# Fitting a nanobody to the strands and loops of a cupin

A surface that mixes greasy and charged side chains poses an awkward chemical problem. A binder has to cover the hydrocarbon while giving partners to any polar groups it takes away from water. The target here, a cupin domain-containing protein from Kyrpidia, offered such a surface, with valine, leucine and proline lying among glutamates and arginines.

Target sequence: MEHHRFQMAEELTRRVAQGGPARVIQLSLPAGRVLDKHRVDAHLLAFVLRGRVVFEAFEPGGGPLTLGPAEMIAVGPGVPHRVESLEDAVLALVLVPPRVGEK

The starting binder was a 123-residue nanobody: QVQLQESGGGLVQAGGSLRLSCTASGRSISTYIMGWFRQAPGKDREFVAAISFTGSPLDNAGSVKGRFTISRDNAKNTVYLQMNSLKPEDTAVYYCAALRSGYVGSSSSYKYWGQGTQVTVSS

Folding the sequences together gives this model.
């Protein structure tokens, strides 16, 4: 059993755990931080644990959308997205590689 | 509470420019996503543009892309809409609004609203 605590850190990303194919990363955004349009080759599940952000996925119905604590979004592999924080924010990111042939 | 007051509307010829202002009182808007909406006679209110907490434009309507620019000055508690290359179809009452939560382009996400300012674009 592994126990991990999410707490605001100075580094932008911190590897927290790996559960089989899934990677768990902490994202720490100081107030006013913009992660400009980017993408990952994995299913992205992002959970807001503290603070507030505005999230945009660049696909139909992808926002922009405000997210606060207890809210989450799911973005498919390769979909570009952007995040901006108003206040110090902590997110848990779960990255799940796509299966072979899955998009 | 936040009270919003738009100004800068008026009559302008097609191809002209106009700058709208929205000044807030009662509370700072520095922590709000701010948006502009418009409503032409006989039509539904439509999203125009929104600006993030820190001054990044978030979205705009396709019909105004490249012509309208949203900005903010938190020290003056004010949001602006610069409207260039105006067309008769831009004729509407323009509303400033402060977002509570939700989708930025949805009017239901906005908590505080101004009374509106009339913009009339003549041919």
């Amino acid at each position: 059993m592994e126990h991990h605590r999410f707490q605001m850190a100075e580094e932008l990303t911190r590897r927290v755990a790996q559960g089989g194919p899934a990677r768990v990363i902490q994202l720490s955004l100081p107030a006013g931080r913009v992660l400009d349009k980017h993408r990952v080759d994995a299913h992205l599940l992002a959970f807001v644990l503290r603070g507030r952000v505005v999230f945009e996925a660049f696909e139909p119905g992808g926002g922009p959308l405000t997210l606060g604590p207890a809210e989450m979004i799911a973005v498919g592999p390769g979909v570009p997205h952007r995040v901006e924080s108003l206040e110090d924010a902590v997110l848990a990111l779960v990255l799940v590689p796509p299966r072979v042939g899955e998009k | 509470q936040v009270q919003l007051q738009e100004s800068g509307g008026g009559l302008v010829q097609a191809g002209g420019s106009l700058r709208l202002s929205c000044t807030a009182s009662g509370r700072s808007i520095s922590t709000y996503i701010m948006g502009w909406f418009r409503q032409a006679p006989g039509k539904d209110r439509e999203f125009v543009a929104a600006i993030s907490f820190t001054g990044s434009p978030l979205d705009n309507a396709g019909s105004v892309k490249g012509r309208f620019t949203i900005s903010r000055d938190n020290a003056k508690n004010t949001v602006y809409l610069q409207m260039n290359s105006l067309k008769p179809e831009d004729t509407a009452v323009y509303y400033c609004a402060a977002l509570r939560s939700g989708y930025v382009g949805s009017s239901s996400s906005y908590k505080y609203w101004g009374q509106g300012t009339q913009v009339t674009v003549s041919s």

All structures were predictions, and effects on binding were judged by computation rather than measured. Residues are numbered sequentially along each chain, not by an antibody scheme.

At the outset, the nanobody's CDR1 loop touched target Val54 and Leu86, CDR2 hydrogen-bonded to target Glu84, and CDR3 ran alongside target residues 63 to 66. Each variant was compared with the best design up to that point, the working design.

## CDR3 and CDR2 around the target's Pro64

Alanine in place of binder Val104, in CDR3, made the modelled interaction much weaker. Valine had rested against target Pro64 and formed a backbone hydrogen bond with it. The variant could not be placed reliably, so lost hydrophobic contact is only a possible explanation.

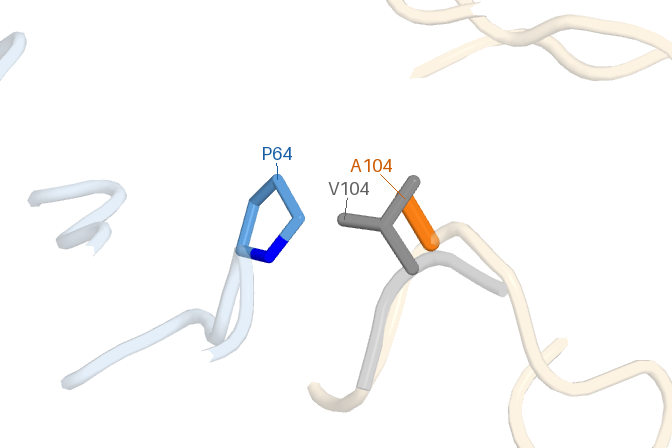
Alanine in place of Val104 by target Pro64, laid onto the earlier pose, with the old side chain gray, the new one orange and target residues blue. Dashes in these pictures mark polar contacts in a single prediction; a bond that most other predictions lack is treated as absent in the text.

With tryptophan in place of binder Leu58, in CDR2, the modelled interaction got stronger. Leucine had only grazed target Glu56, Pro64 and Arg82. Tryptophan lay against Val54 and Pro64 and hydrogen-bonded to Glu56, probably because an indole offers both a broad nonpolar face and an NH donor. Nearby, binder Ile33 took over from Thr31 in touching target Leu86, and binder Ser56 gained a hydrogen bond to Glu84. This became the working design.

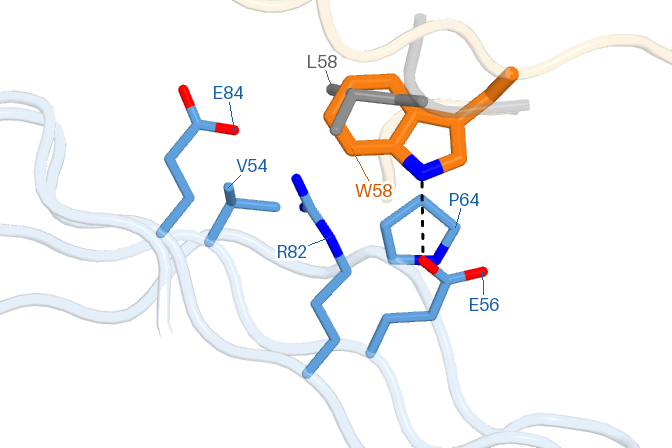
Tryptophan in place of Leu58, with target Val54, Glu56, Pro64, Arg82 and Glu84.

Histidine in place of binder Gly102, in CDR3, was expected to hurt badly. Glycine had hydrogen-bonded through its backbone to target Thr66, and the variant had no dependable binding position. Such a close approach may leave little room for a side chain.

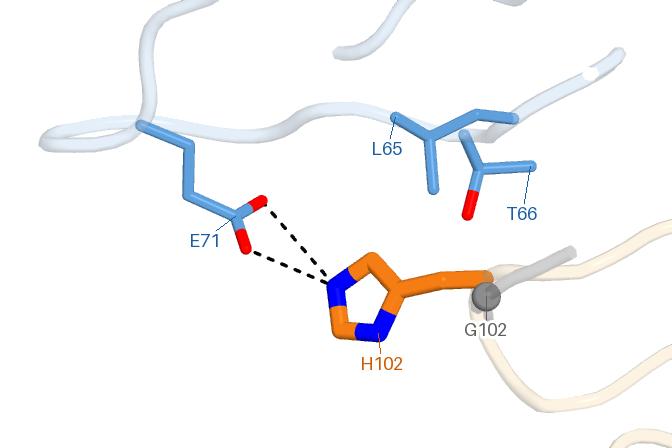
Histidine in place of Gly102, with target Leu65, Thr66 and Glu71.

Threonine in place of binder Ser56, in CDR2, left the modelled interaction about the same. Both hydroxyls bonded to target Arg82 and Glu84. Threonine added nonpolar contact with Arg82, apparently too little to matter, and serine stayed.

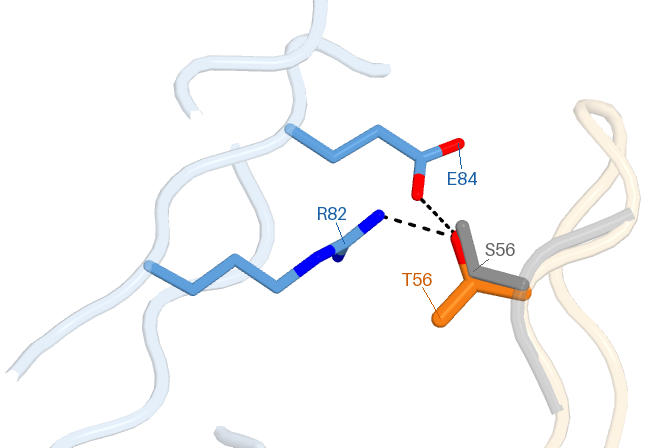
Threonine in place of Ser56, with target Arg82 and Glu84.

## The strands bearing target Val54 and Thr66

Isoleucine in place of binder Ser101, in CDR3, sharply weakened the modelled interaction. Serine had only brushed target Thr66, yet the variant settled into no clear arrangement. The contacts do not explain this, though a branched side chain might disturb the loop beside Gly102.

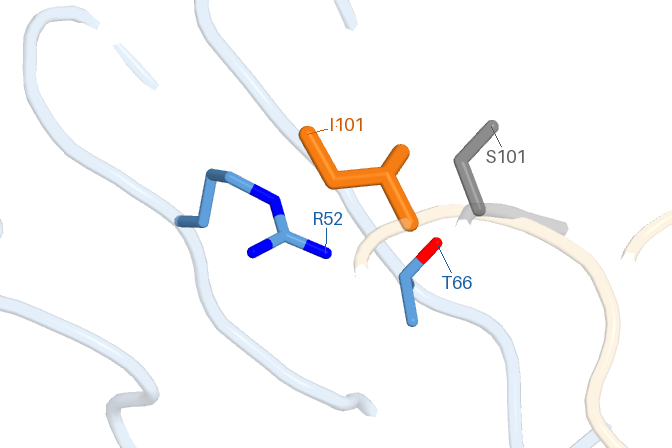
Isoleucine in place of Ser101, laid onto the earlier pose, with target Arg52 and Thr66.

Valine in place of binder Ile33, in CDR1, was expected to hurt a great deal. Isoleucine had reached target Val54 and Leu86, whereas valine, one carbon shorter, scarcely met Val54. The hydrophobic patch was probably left underfilled, despite a new backbone hydrogen bond between binder Thr54 and target Glu84.

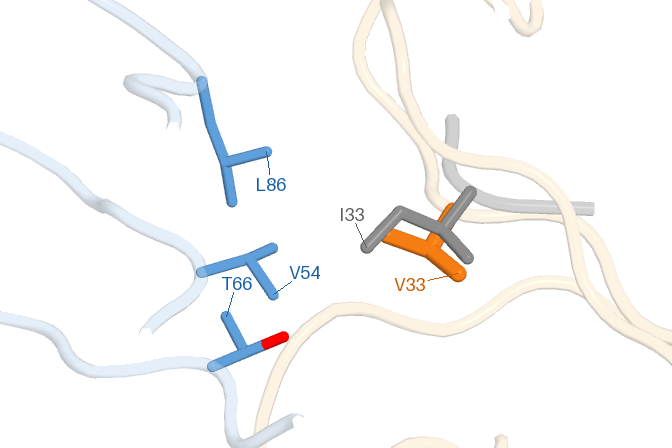
Valine in place of Ile33, with target Val54, Thr66 and Leu86.

Phenylalanine in place of binder Leu99, in CDR3, also made the modelled interaction far weaker. The ring pressed against target Thr66, which leucine had hardly reached, but binder Ile33 lost its contact with target Val54. The added bulk may have traded a valuable contact for a poorer one.

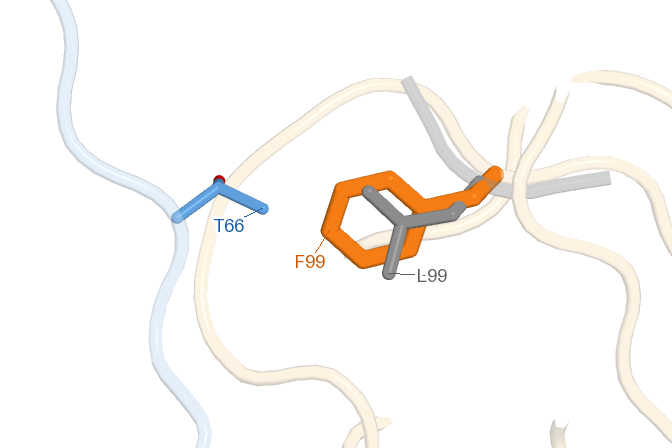
Phenylalanine in place of Leu99, with target Thr66.

Arginine in place of binder Gly102, together with tyrosine in place of Val104, was expected to hurt severely. The original residues had paired with the backbone of target Thr66 and Pro64. With both enlarged, no trustworthy complex emerged, and this variant could not separate their effects.

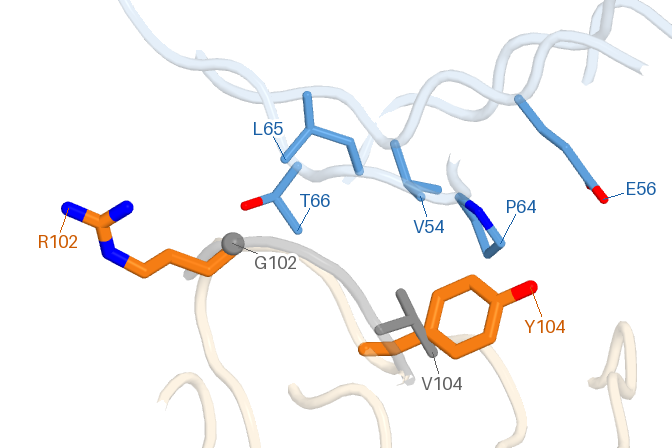
Arginine in place of Gly102 and tyrosine in place of Val104, laid onto the earlier pose, with target Val54, Glu56, Pro64, Leu65 and Thr66.

The modelled interaction got weaker with glycine in place of binder Val104. The backbone hydrogen bond to target Pro64 survived, but the side-chain contact vanished, and binder Ile33 shifted from target Leu86 toward Pro64. Valine's side chain therefore seemed to matter, although the contacts do not explain why alanine had fared worse than glycine.

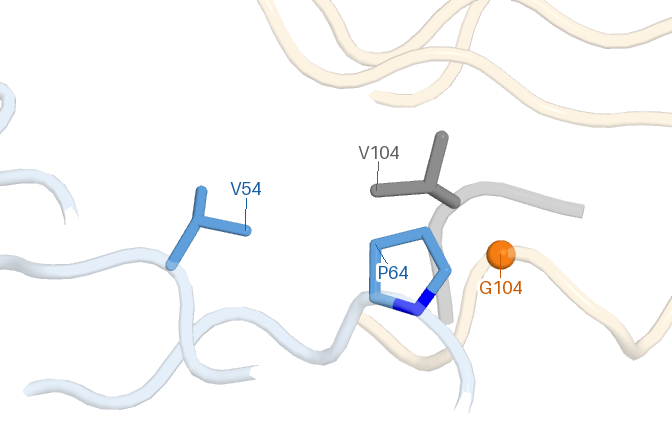
Glycine in place of Val104, with target Val54 and Pro64.

Arginine in place of binder Gly102, this time alone, left the modelled interaction much weaker. Where glycine had bonded to target Thr66, there was again no reliable fit. Together with the histidine result, this suggested a need for glycine's small size or backbone freedom.

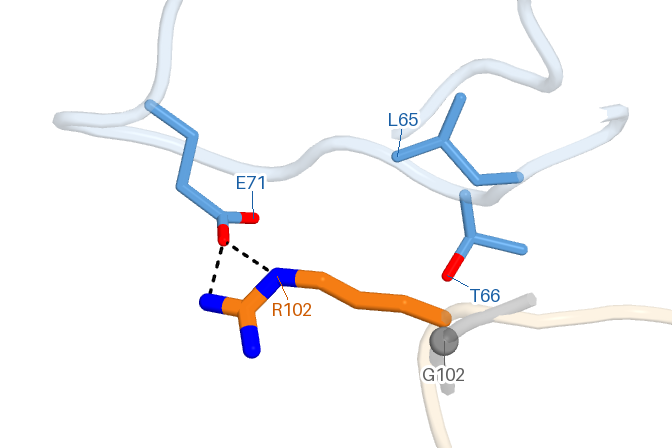
Arginine in place of Gly102, with target Leu65, Thr66 and Glu71.

## CDR2 and its neighbors around target Arg82 to Leu86

Tyrosine in place of binder Phe53, in CDR2, combined with histidine in place of Tyr103, in CDR3, was expected to hurt. Residue 53 kept target Leu86 and gained a hydrogen bond to Arg52, but left Gly32 and Ser85. The smaller ring at 103 kept target Leu65 and lost Gly63. Binder Ile33 also came away from Val54 and Leu86, a plausible cost that could not be assigned to either mutation.

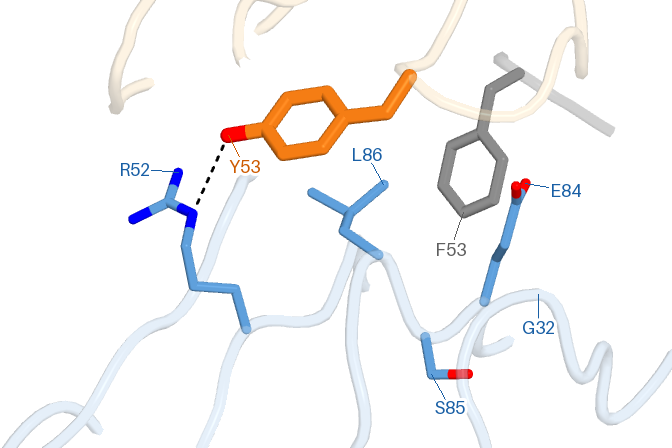
Tyrosine in place of Phe53, with target Gly32, Arg52, Glu84, Ser85 and Leu86.

Tyrosine in place of binder Ser56, combined with arginine in place of Lys111 in CDR3, was expected to help. Serine's hydrogen bonds to target Arg82 and Glu84 gave way to a ring lying against Arg82, and binder Thr54 gained a backbone hydrogen bond to Glu84. Aromatic rings often pair well with arginine's flat, charged tip. Neither residue at 111 touched the target consistently, making tyrosine the likelier contributor, though the two were not separated. Both entered the working design.

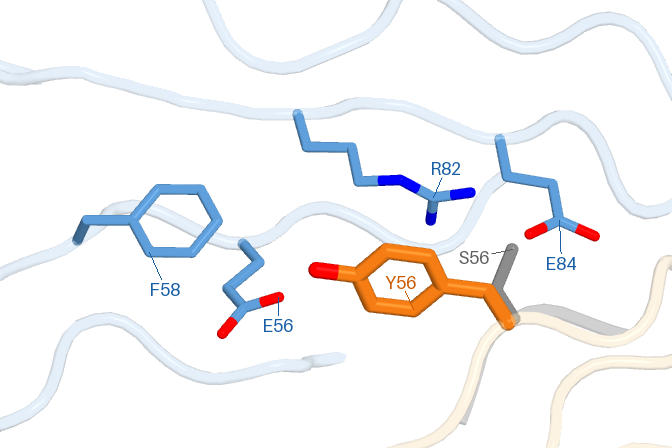
Tyrosine in place of Ser56, with target Glu56, Phe58, Arg82 and Glu84.

Tyrosine in place of binder Trp58, along with lysine in place of Val104, greatly weakened the modelled interaction. Both original residues had leaned on target Pro64, and the nanobody now docked differently. Tyr58 met target Gly32, Glu84, Ser85 and Leu86, while Lys104 went to Gly32. Changing both may have removed the support for the earlier orientation.

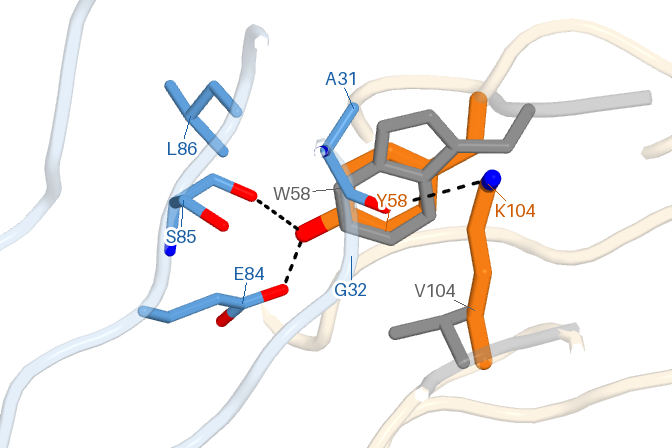
Tyrosine in place of Trp58 and lysine in place of Val104, with the old binder laid onto the new pose by target Ala31, Gly32, Glu84, Ser85 and Leu86.

Phenylalanine in place of binder Ile33 was expected to hurt considerably. It kept target Val54 and Leu86 and also reached Glu84, while binder Leu99 gained contact with Thr66. These additions do not explain the loss. Since the smaller valine had also fared badly, isoleucine's particular shape probably mattered.

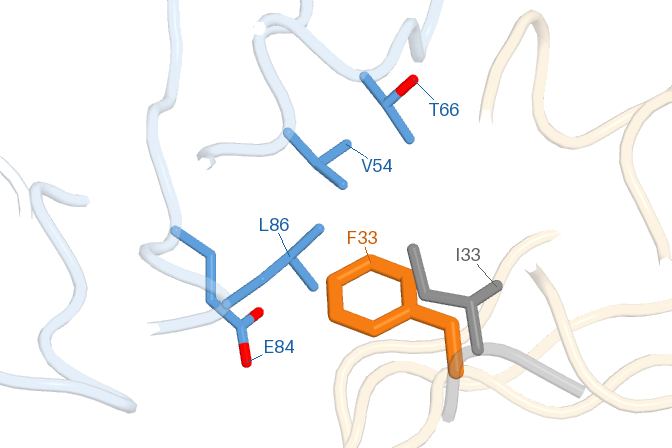
Phenylalanine in place of Ile33, with target Val54, Thr66, Glu84 and Leu86.

With glutamine in place of binder Tyr56, the modelled interaction got weaker. Glutamine still lay against target Arg82 and even hydrogen-bonded to it. As Arg111 was unchanged, this supported a benefit from the tyrosine itself, perhaps from its broad, rigid face.

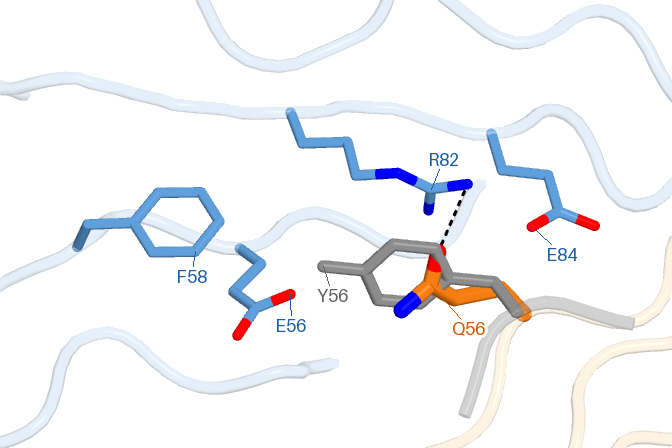
Glutamine in place of Tyr56, with target Glu56, Phe58, Arg82 and Glu84.

Glutamine in place of binder Ser52, in CDR2, plus leucine in place of Val104, was expected to hurt heavily. Serine had hydrogen-bonded to target Glu84 and valine had sat against Pro64. The variant's position on the target was uncertain, and either longer side chain could have upset the fit.

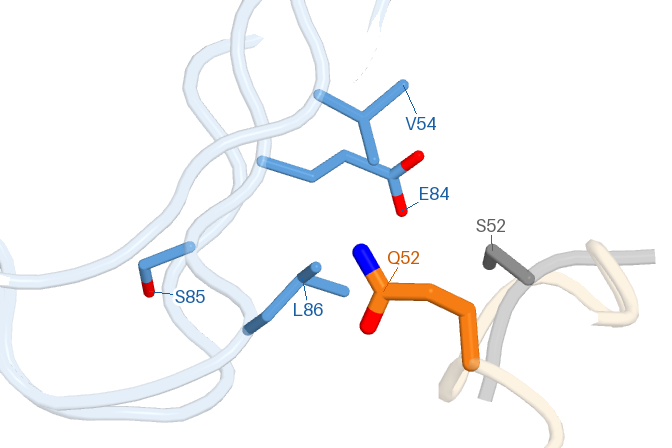
Glutamine in place of Ser52, with target Val54, Glu84, Ser85 and Leu86.

Arginine in place of binder Tyr56 weakened the modelled interaction. It kept contact with target Arg82 and formed a salt bridge with target Glu56, but this brought two positive charges close together. Repulsion and the loss of the ring may have outweighed the new attraction.

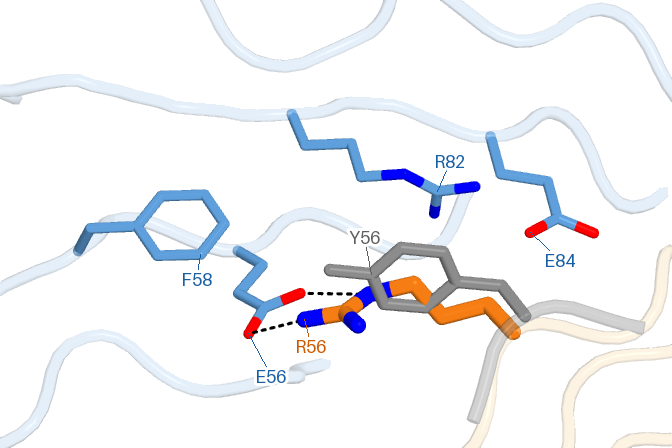
Arginine in place of Tyr56, with target Glu56, Phe58, Arg82 and Glu84.

Tyrosine in place of binder Phe53, now on its own, was expected to make little difference. The ring kept target Ser85 and Leu86 and lost Gly32, and the mutation was not retained. This cast suspicion on His103 in the earlier pair, although the working design had changed since then.

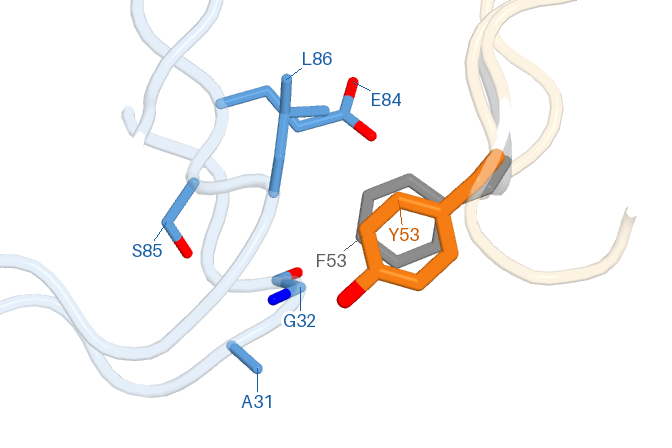
Tyrosine in place of Phe53, with target Ala31, Gly32, Glu84, Ser85 and Leu86.

Proline in place of binder Phe53 made the modelled interaction stronger and was kept. Of phenylalanine's contacts with target Gly32, Ser85 and Leu86, only Leu86 remained, so added contact at this position was not the reason. Proline restricts the backbone and may have steadied the turn between binder Ser52 and Thr54, both hydrogen-bonded to target Glu84.

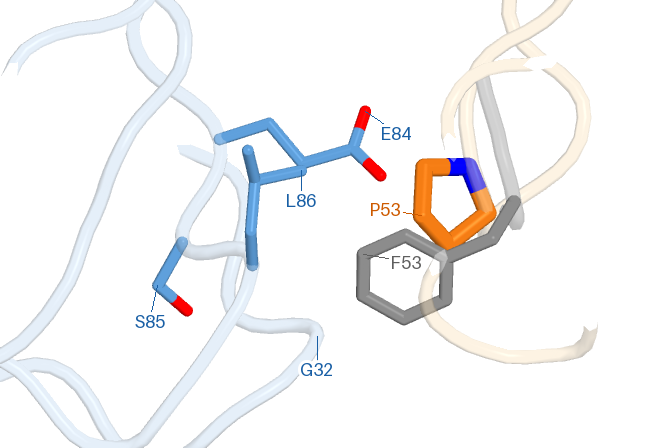
Proline in place of Phe53, with target Gly32, Glu84, Ser85 and Leu86.

## The assembled interface

That last variant was the best overall, carrying Pro53, Tyr56, Trp58 and Arg111. Its modelled interaction was much stronger than the starting nanobody's, and its interface was predicted with confidence.

Final sequence: QVQLQESGGGLVQAGGSLRLSCTASGRSISTYIMGWFRQAPGKDREFVAAISPTGYPWDNAGSVKGRFTISRDNAKNTVYLQMNSLKPEDTAVYYCAALRSGYVGSSSSYRYWGQGTQVTVSS

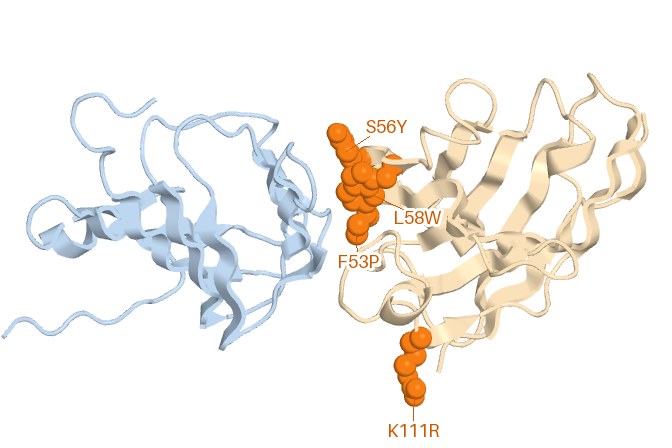
The final complex, with the target pale blue, the binder pale orange and the side chains that differ from the start as orange spheres.

The predictions favored closely fitted hydrophobic side chains over the target's Val54, Pro64 and Leu86: isoleucine at binder position 33, valine at 104, and tryptophan at 58, which also supplied a hydrogen bond to Glu56. In CDR2, they favored proline at 53 and tyrosine at 56 against target Arg82, with the hydroxyls of Ser52 and Thr54 retained for Glu84. In CDR3, the preferred design kept glycine at 102 for backbone pairing with target Thr66, Tyr103 against Leu65, and the backbone of Arg100 bonded to Arg52.

They argued against added bulk at binder positions 99, 101 and 102, resizing Ile33, trimming Val104, and placing a positive charge beside target Arg82. In these models, extra contacts did not guarantee a gain, and the target favored side chains that suited their own spot while leaving the neighboring fit intact.